Student: A tryptophan stands out on one helix of this site, in a bacterial polymerase nucleotidyl transferase domain-containing protein.

The target is: MTDSKKHEVLVKKELTRILRVIRERYQPLKVILYGSTVTGQINEWSDIDLVVIKNTKRRFYDRIGEVVKLVKPRESLDVLVYTPEEYARLTKESWFVGEEVTKKGKVIYAV

The starting nanobody is: QVQLVESGGGVVQPGRSLRLSCAASGFTIYKYLVGWYRQAPGKQRELVASITPDGFGTYYADSVKGRFTISRDNSKNTMYLQMNSLKPEDTAVYYCAKIGYTGYSGGNQVWGQGTQVTVSS

Co-folded model of the target and the binder:
Amino acid sequence: MTDSKKHEVLVKKELTRILRVIRERYQPLKVILYGSTVTGQINEWSDIDLVVIKNTKRRFYDRIGEVVKLVKPRESLDVLVYTPEEYARLTKESWFVGEEVTKKGKVIYAV
Amino acid sequence: QVQLVESGGGVVQPGRSLRLSCAASGFTIYKYLVGWYRQAPGKQRELVASITPDGFGTYYADSVKGRFTISRDNSKNTMYLQMNSLKPEDTAVYYCAKIGYTGYSGGNQVWGQGTQVTVSS
Repeated sequence: MTDSKKHEVLVKKELTRILRVIRERYQPLKVILYGSTVTGQINEWSDIDLVVIKNTKRRFYDRIGEVVKLVKPRESLDVLVYTPEEYARLTKESWFVGEEVTKKGKVIYAV
Repeated sequence: QVQLVESGGGVVQPGRSLRLSCAASGFTIYKYLVGWYRQAPGKQRELVASITPDGFGTYYADSVKGRFTISRDNSKNTMYLQMNSLKPEDTAVYYCAKIGYTGYSGGNQVWGQGTQVTVSS
């Protein structure tokens, strides 16, 4: 098994674990996977890229810290947390959110 | 290969401005949380400013709020830090970074080599 293939297996296992923790402990409205994990182009430099939709009044940076503390990621994790109102707005106003997250991303959890 | 290169540092008098640049290669800067750290001699490296992939979320350390502005030019794959009203306490090596998280292995966080900013009479 090549180093990239070994990393792919680890990333997929880690994603399953992270989603379980987020669903059970954080209880978001939606989780969207984007980036190389969606396309299947996983290598030793690939991150797990998630957008989490959650009702919260916390400052943006504090939301990321909260998720990271719950999940304790074993592989590289890039996580962004938006409120439903922020996400709806950004889908229309941000090329990144509209294209990379909403159109190309995969909803892997929703209530 | 993934690389970040800082530029724009220098020696300036208090009250003056500098603009730092961070050119990225090997990855697309607008897909990640990216930011600027600084490290003064004998001190720990501190996060100064960061910006989300969407450009909506910015963070500034209290010590630089109102004086520093983070931005990026996605077409040039480059991030900037505009530093106005510089003070001697802003003297440090400034690093740009792709900011990532891992609890156990050091992660995929990427750093540049740094650019020196010195604010003195």

How do they meet?

Tutor: The binder's Tyr30 rests on that tryptophan, Trp95, while CDR2 covers a largely aromatic patch and CDR3 pairs with a target strand. Numbering is sequential along each chain, with no antibody scheme. All structures and outcomes here are computed predictions, untested by experiment.

Student: What does K31Y, in CDR1, do?

Tutor: Predicted binding is unchanged. Lys31 forms a salt bridge with the target's Glu100, whereas tyrosine only lies against it. A new hydrogen bond from the binder's Tyr30 to Glu100 may offset this and losses elsewhere. The mutation is not kept.

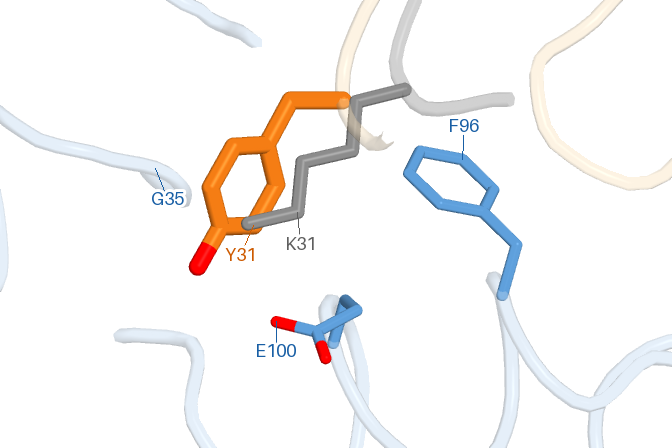
K31Y near target Phe96 and Glu100, with the old side chain gray, the new one orange and target residues blue. These views use one predicted model apiece and draw its polar contacts as dashes; some don't hold up in repeat predictions, and the text doesn't count them.

Student: And Y101I, in CDR3?

Tutor: It is predicted to bind worse. Tyr101 covers the target's Ile64 and Val68 and pairs backbone to backbone with Leu77. With isoleucine the binder has no reliable placement, so the cause is unclear.

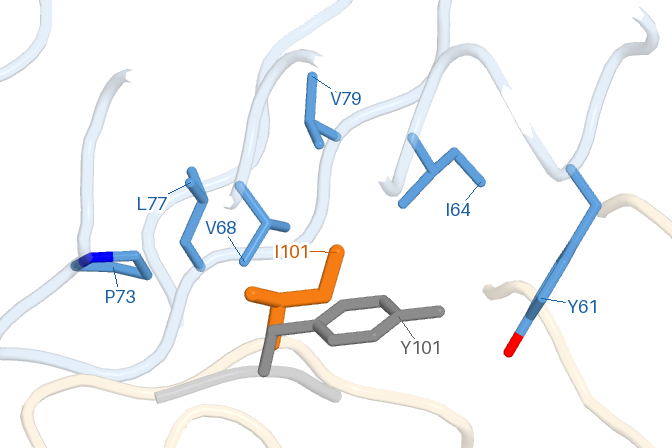
Y101I near target Ile64, Val68 and Leu77.

Student: What about S105Y with G107S, further along CDR3?

Tutor: Predicted binding stays level. The old residues only graze the target's Arg74 and Ser76, and neither replacement finds a lasting partner.

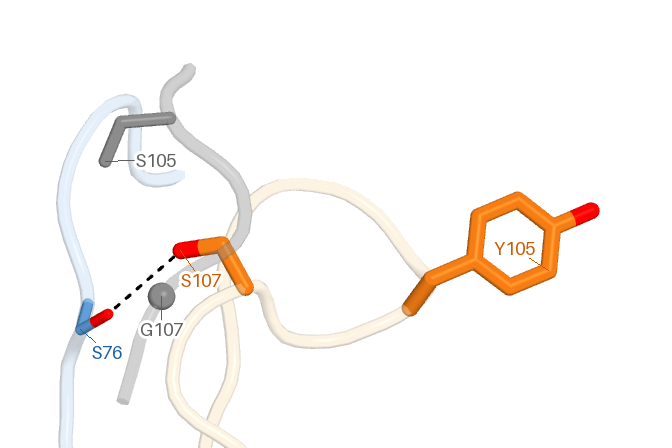
S105Y and G107S near target Ser76, with the old binder overlaid on the new pose.

Student: How does I99K fare in the same loop?

Tutor: Predicted binding is reduced. Ile99 hardly reaches the target's Asp78, and although lysine offers an opposite charge, the pose becomes uncertain. Isoleucine may help support the loop itself.

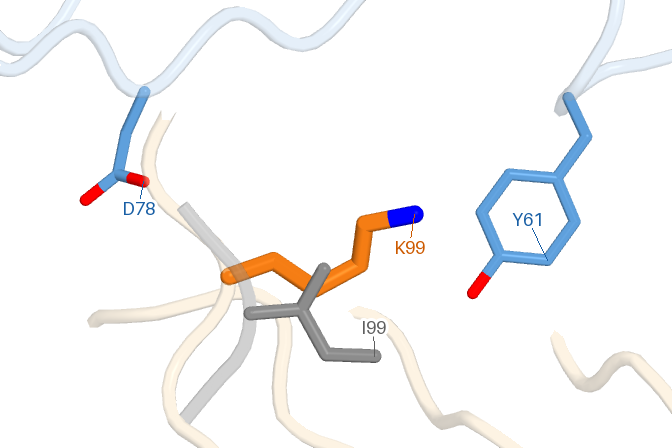
I99K near target Tyr61 and Asp78.

Student: And D54Y, in CDR2?

Tutor: This design is predicted to bind worse. Asp54 hydrogen-bonds to the target's Tyr82 and touches Leu90, while tyrosine yields no dependable pose. A bulky ring may fit poorly where a small polar group sat.

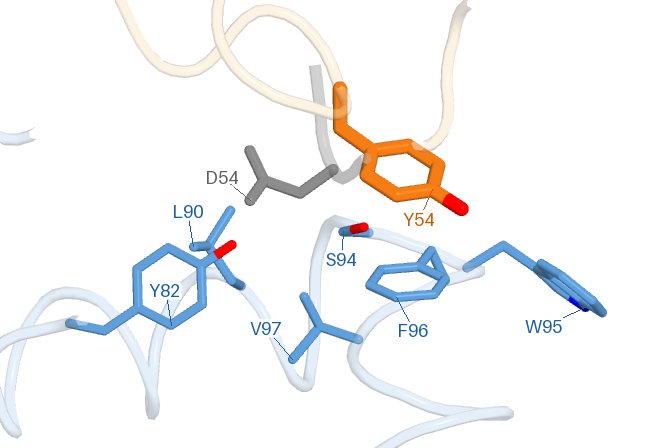
D54Y near target Tyr82, Leu90 and Ser94.

Student: What about D54N with G107E?

Tutor: The pair reduces predicted binding and leaves the placement uncertain. Asparagine keeps aspartate's size but removes its charge beside the target's Tyr82, and glutamate adds charge where glycine grazed Ser76. This trial cannot separate the two.

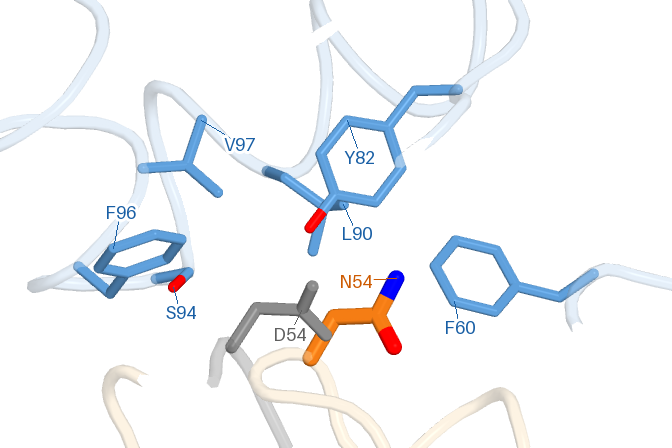
D54N near target Tyr82, Leu90 and Ser94.

Student: What happens with G57N, in CDR2?

Tutor: Predicted binding is greatly improved, and this replaces the start as the current lead. Glycine has no stable contact, but asparagine lies against the target's Phe60 and makes a hydrogen bond with Tyr61 involving the backbone. The binder's Leu33 and Ser50 also engage Tyr61, and its Phe56 reaches the target's Glu93. The added side chain probably helps seat the whole loop on the aromatic patch.

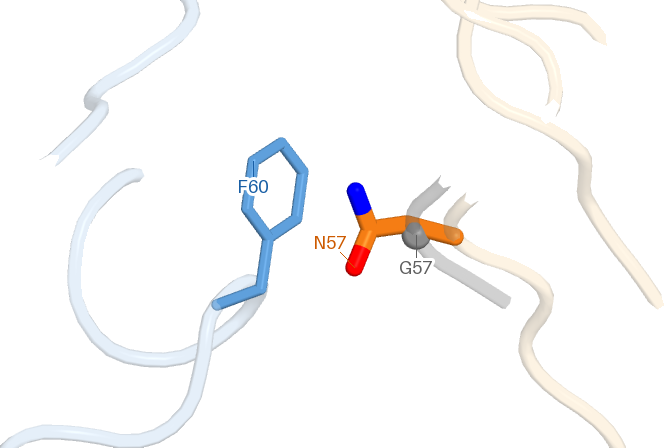
G57N beside target Phe60.

Student: And D54A together with Y101F?

Tutor: That is predicted to bind far worse, with no trustworthy pose. Alanine removes the carboxylate that bonds to the target's Tyr82, and phenylalanine drops the hydroxyl from the ring covering Ile64 and Val68. Earlier trials cast suspicion on losing Asp54, but either mutation could contribute.

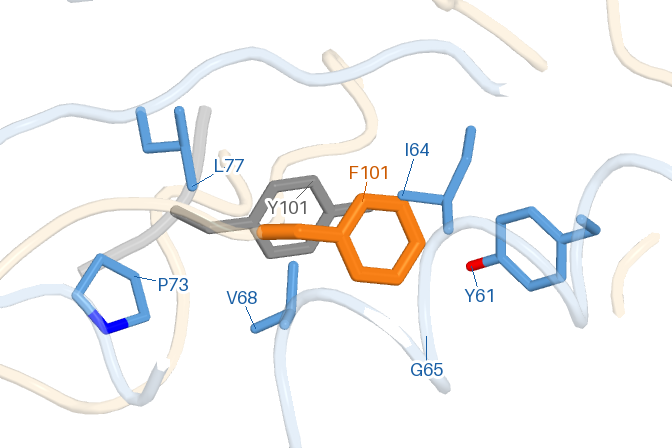
Y101F near target Tyr61, Ile64 and Val68.

Student: What does K31S with Y101I give?

Tutor: No real change in predicted binding, so neither is kept. Serine gives up the salt bridge to the target's Glu100. Isoleucine retains the backbone bond to Leu77 and the contact with Val68, trading Ile64 for Pro73. Since Y101I alone hurt the starting design, perhaps a better seated CDR2 now makes it tolerable, though K31S may also matter.

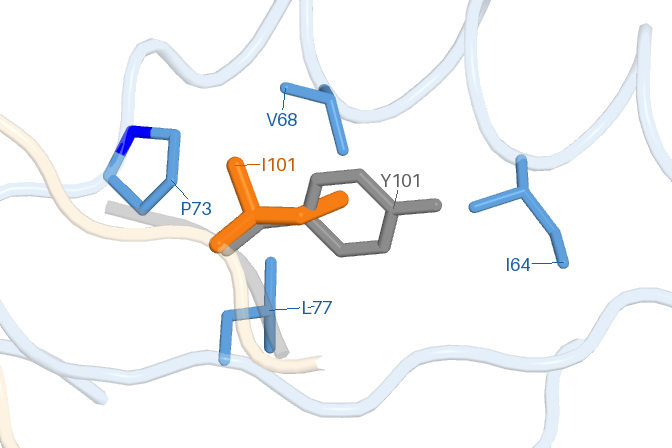
Y101I near target Val68, Pro73 and Leu77.

Student: How about T58L, in CDR2, with Y101D?

Tutor: Predicted binding is reduced. Either residue at 58 merely brushes the target's Tyr61. Asp101, however, loses the contacts with Ile64, Val68 and Leu77 and sits near the target's Asp78, while the binder's Gly103 loses its backbone bond to Pro73. Charge repulsion and lost hydrophobic contact are plausible causes.

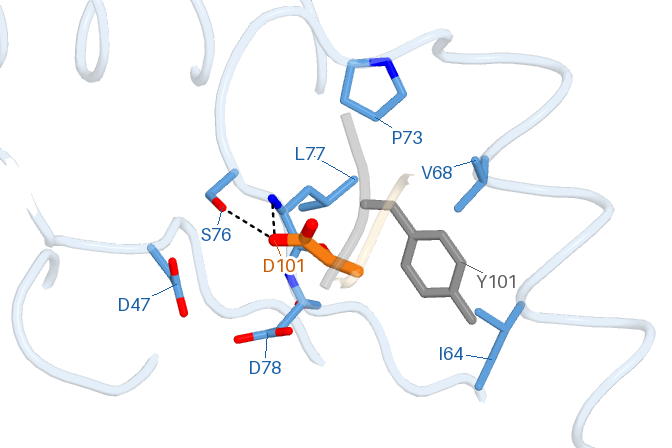
Y101D near target Ile64, Val68 and Asp78.

Student: And G100S, in CDR3?

Tutor: It is predicted to bind better and becomes the current lead. Like glycine, serine only skims the target's Ser76, Leu77 and Asp78, though it also approaches Asp47. A hydroxyl suits these mostly polar neighbours, but such light contacts do not clearly explain the gain.

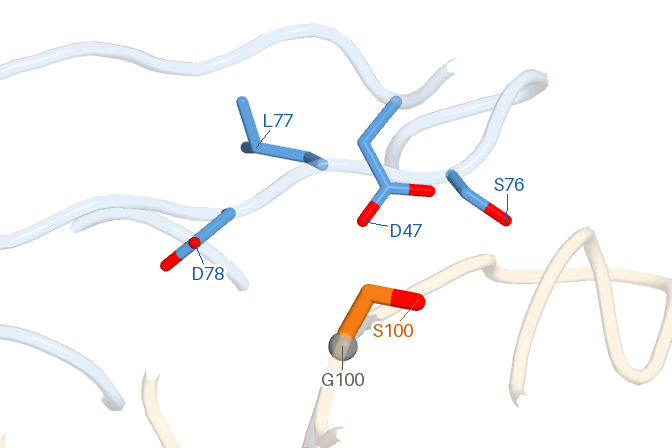
G100S near target Asp47, Ser76, Leu77 and Asp78.

Student: What about Y30N in CDR1 with T102L in CDR3?

Tutor: Predicted binding is improved, and both are carried forward. Asn30 still rests on the target's Trp95. Leucine lies along Arg74 and Glu75, which threonine scarcely reached, possibly using the carbon stems of those charged residues. Meanwhile the binder's Asp54 shifts from the target's Tyr82 to Ser94, and Pro53 leaves the target's Leu80. Neither mutation can take sole credit.

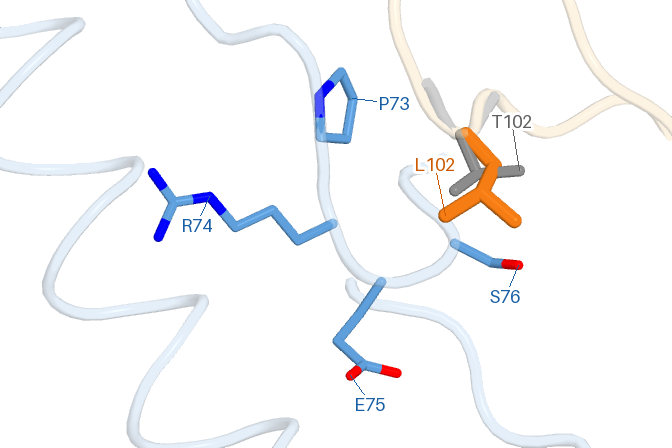
T102L beside target Arg74 and Glu75.

Student: And T52A in CDR2 with Y104D in CDR3?

Tutor: Together they improve predicted binding and join the current lead. Alanine keeps threonine's contact with the target's Phe60 and adds a backbone hydrogen bond to Tyr61. Asp104 meets the target's Lys72, where tyrosine had no regular partner, so opposite charges may help. The binder's Pro53 and Asp54 also return to Leu80 and Tyr82. The gain could come from either loop.

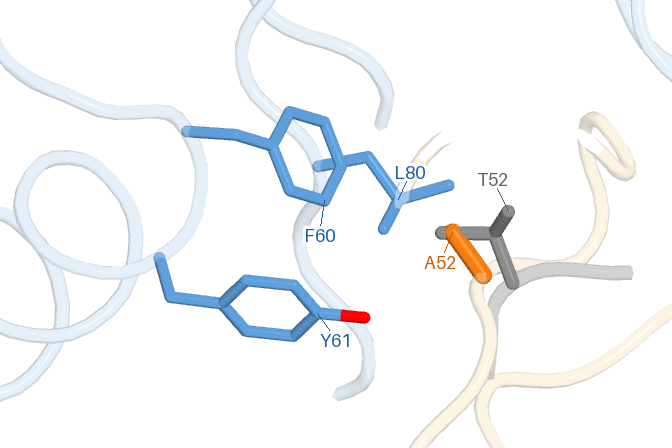
T52A near target Phe60, Tyr61 and Leu80.

Student: What does S105G with G107E do?

Tutor: Predicted binding is unchanged, and the current lead stays. Neither original residue holds the target. Gly105 just brushes its Val68, and Glu107 finds no lasting contact.

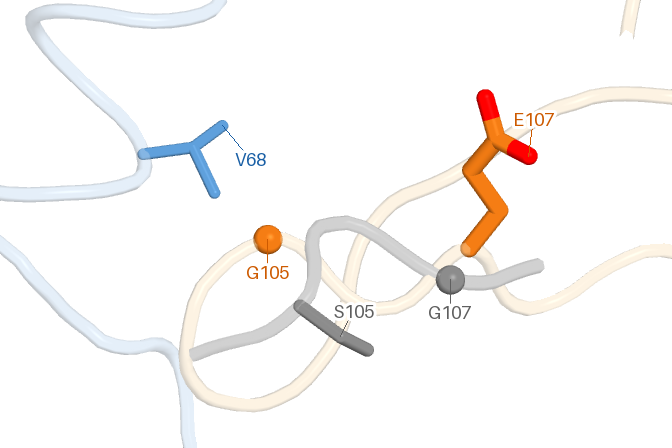
S105G and G107E with target Val68.

Student: And S105G alone?

Tutor: It leaves predicted binding about the same and is not kept. Glycine again grazes the target's Val68. The binder's Asp104 loses Lys72 without evident cost, suggesting that this contact is dispensable.

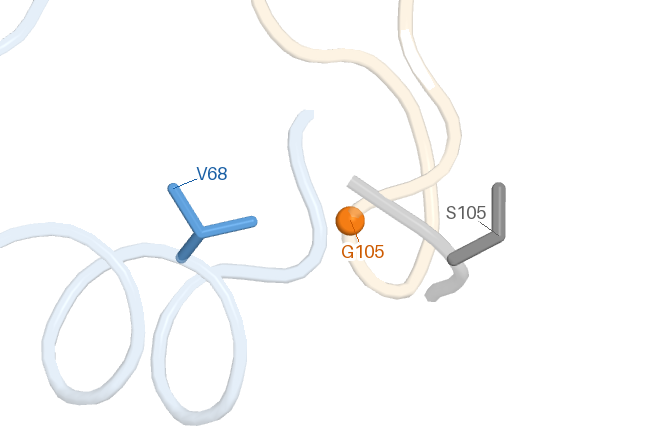
S105G near target Val68.

Student: What about D54L?

Tutor: Predicted binding is sharply reduced. Aspartate lies against the target's Tyr82 and Leu90, with hydrogen bonds to Tyr82 and, involving backbone, Ser94. Leucine retains only a faint touch on Leu90, and the binder's Phe56 loses Glu93. New contacts from its Lys31 and Ser100 do not compensate. This position seems to need polar bonding that a hydrocarbon cannot supply.

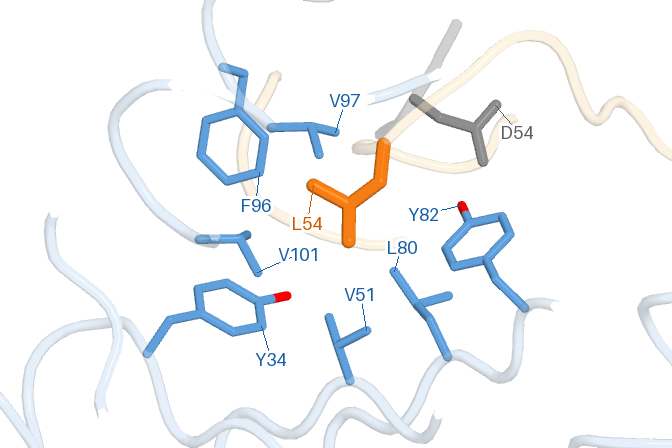
D54L near target Leu80, Tyr82 and Phe96.

Student: Which design is best overall?

Tutor: The one carrying Y30N, T52A, G57N, G100S, T102L and Y104D. It is predicted to bind far better than the start, with a confidently modelled interface.

Its sequence is: QVQLVESGGGVVQPGRSLRLSCAASGFTINKYLVGWYRQAPGKQRELVASIAPDGFNTYYADSVKGRFTISRDNSKNTMYLQMNSLKPEDTAVYYCAKISYLGDSGGNQVWGQGTQVTVSS

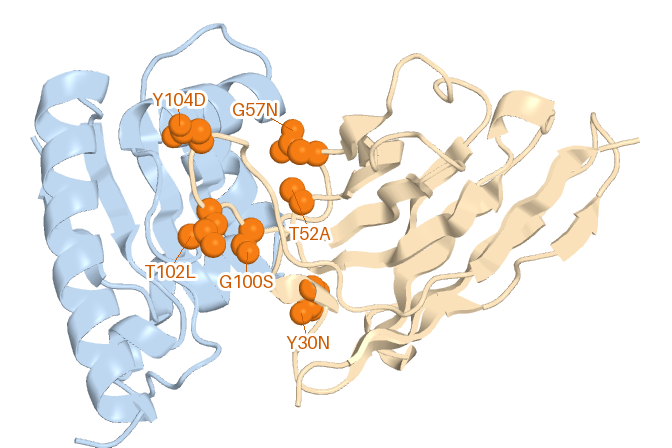
The final complex, with the target pale blue, the binder pale orange and side chains that differ from the start as orange spheres.

Student: So what does this target want from a binder?

Tutor: The predictions favor a CDR2 fitted closely to the target's Phe60 and Tyr61, with Asn57 giving the clearest gain. They also favor a small, charged hydrogen-bond acceptor at binder position 54, near the target's Tyr82 and Ser94.

In CDR3, they favor backbone pairing with the target's Leu77 and Pro73, serine at 100, and tyrosine at 101 over the target's Ile64 and Val68. The binder's Asn30 with Leu102, and Ala52 with Asp104, are supported only as pairs. Mutations at 31, 105 and 107 bring no predicted gain.

They argue against lysine at 99, a negative charge at 101 beside the target's Asp78 and, above all, replacing Asp54: every design lacking it is predicted to bind worse.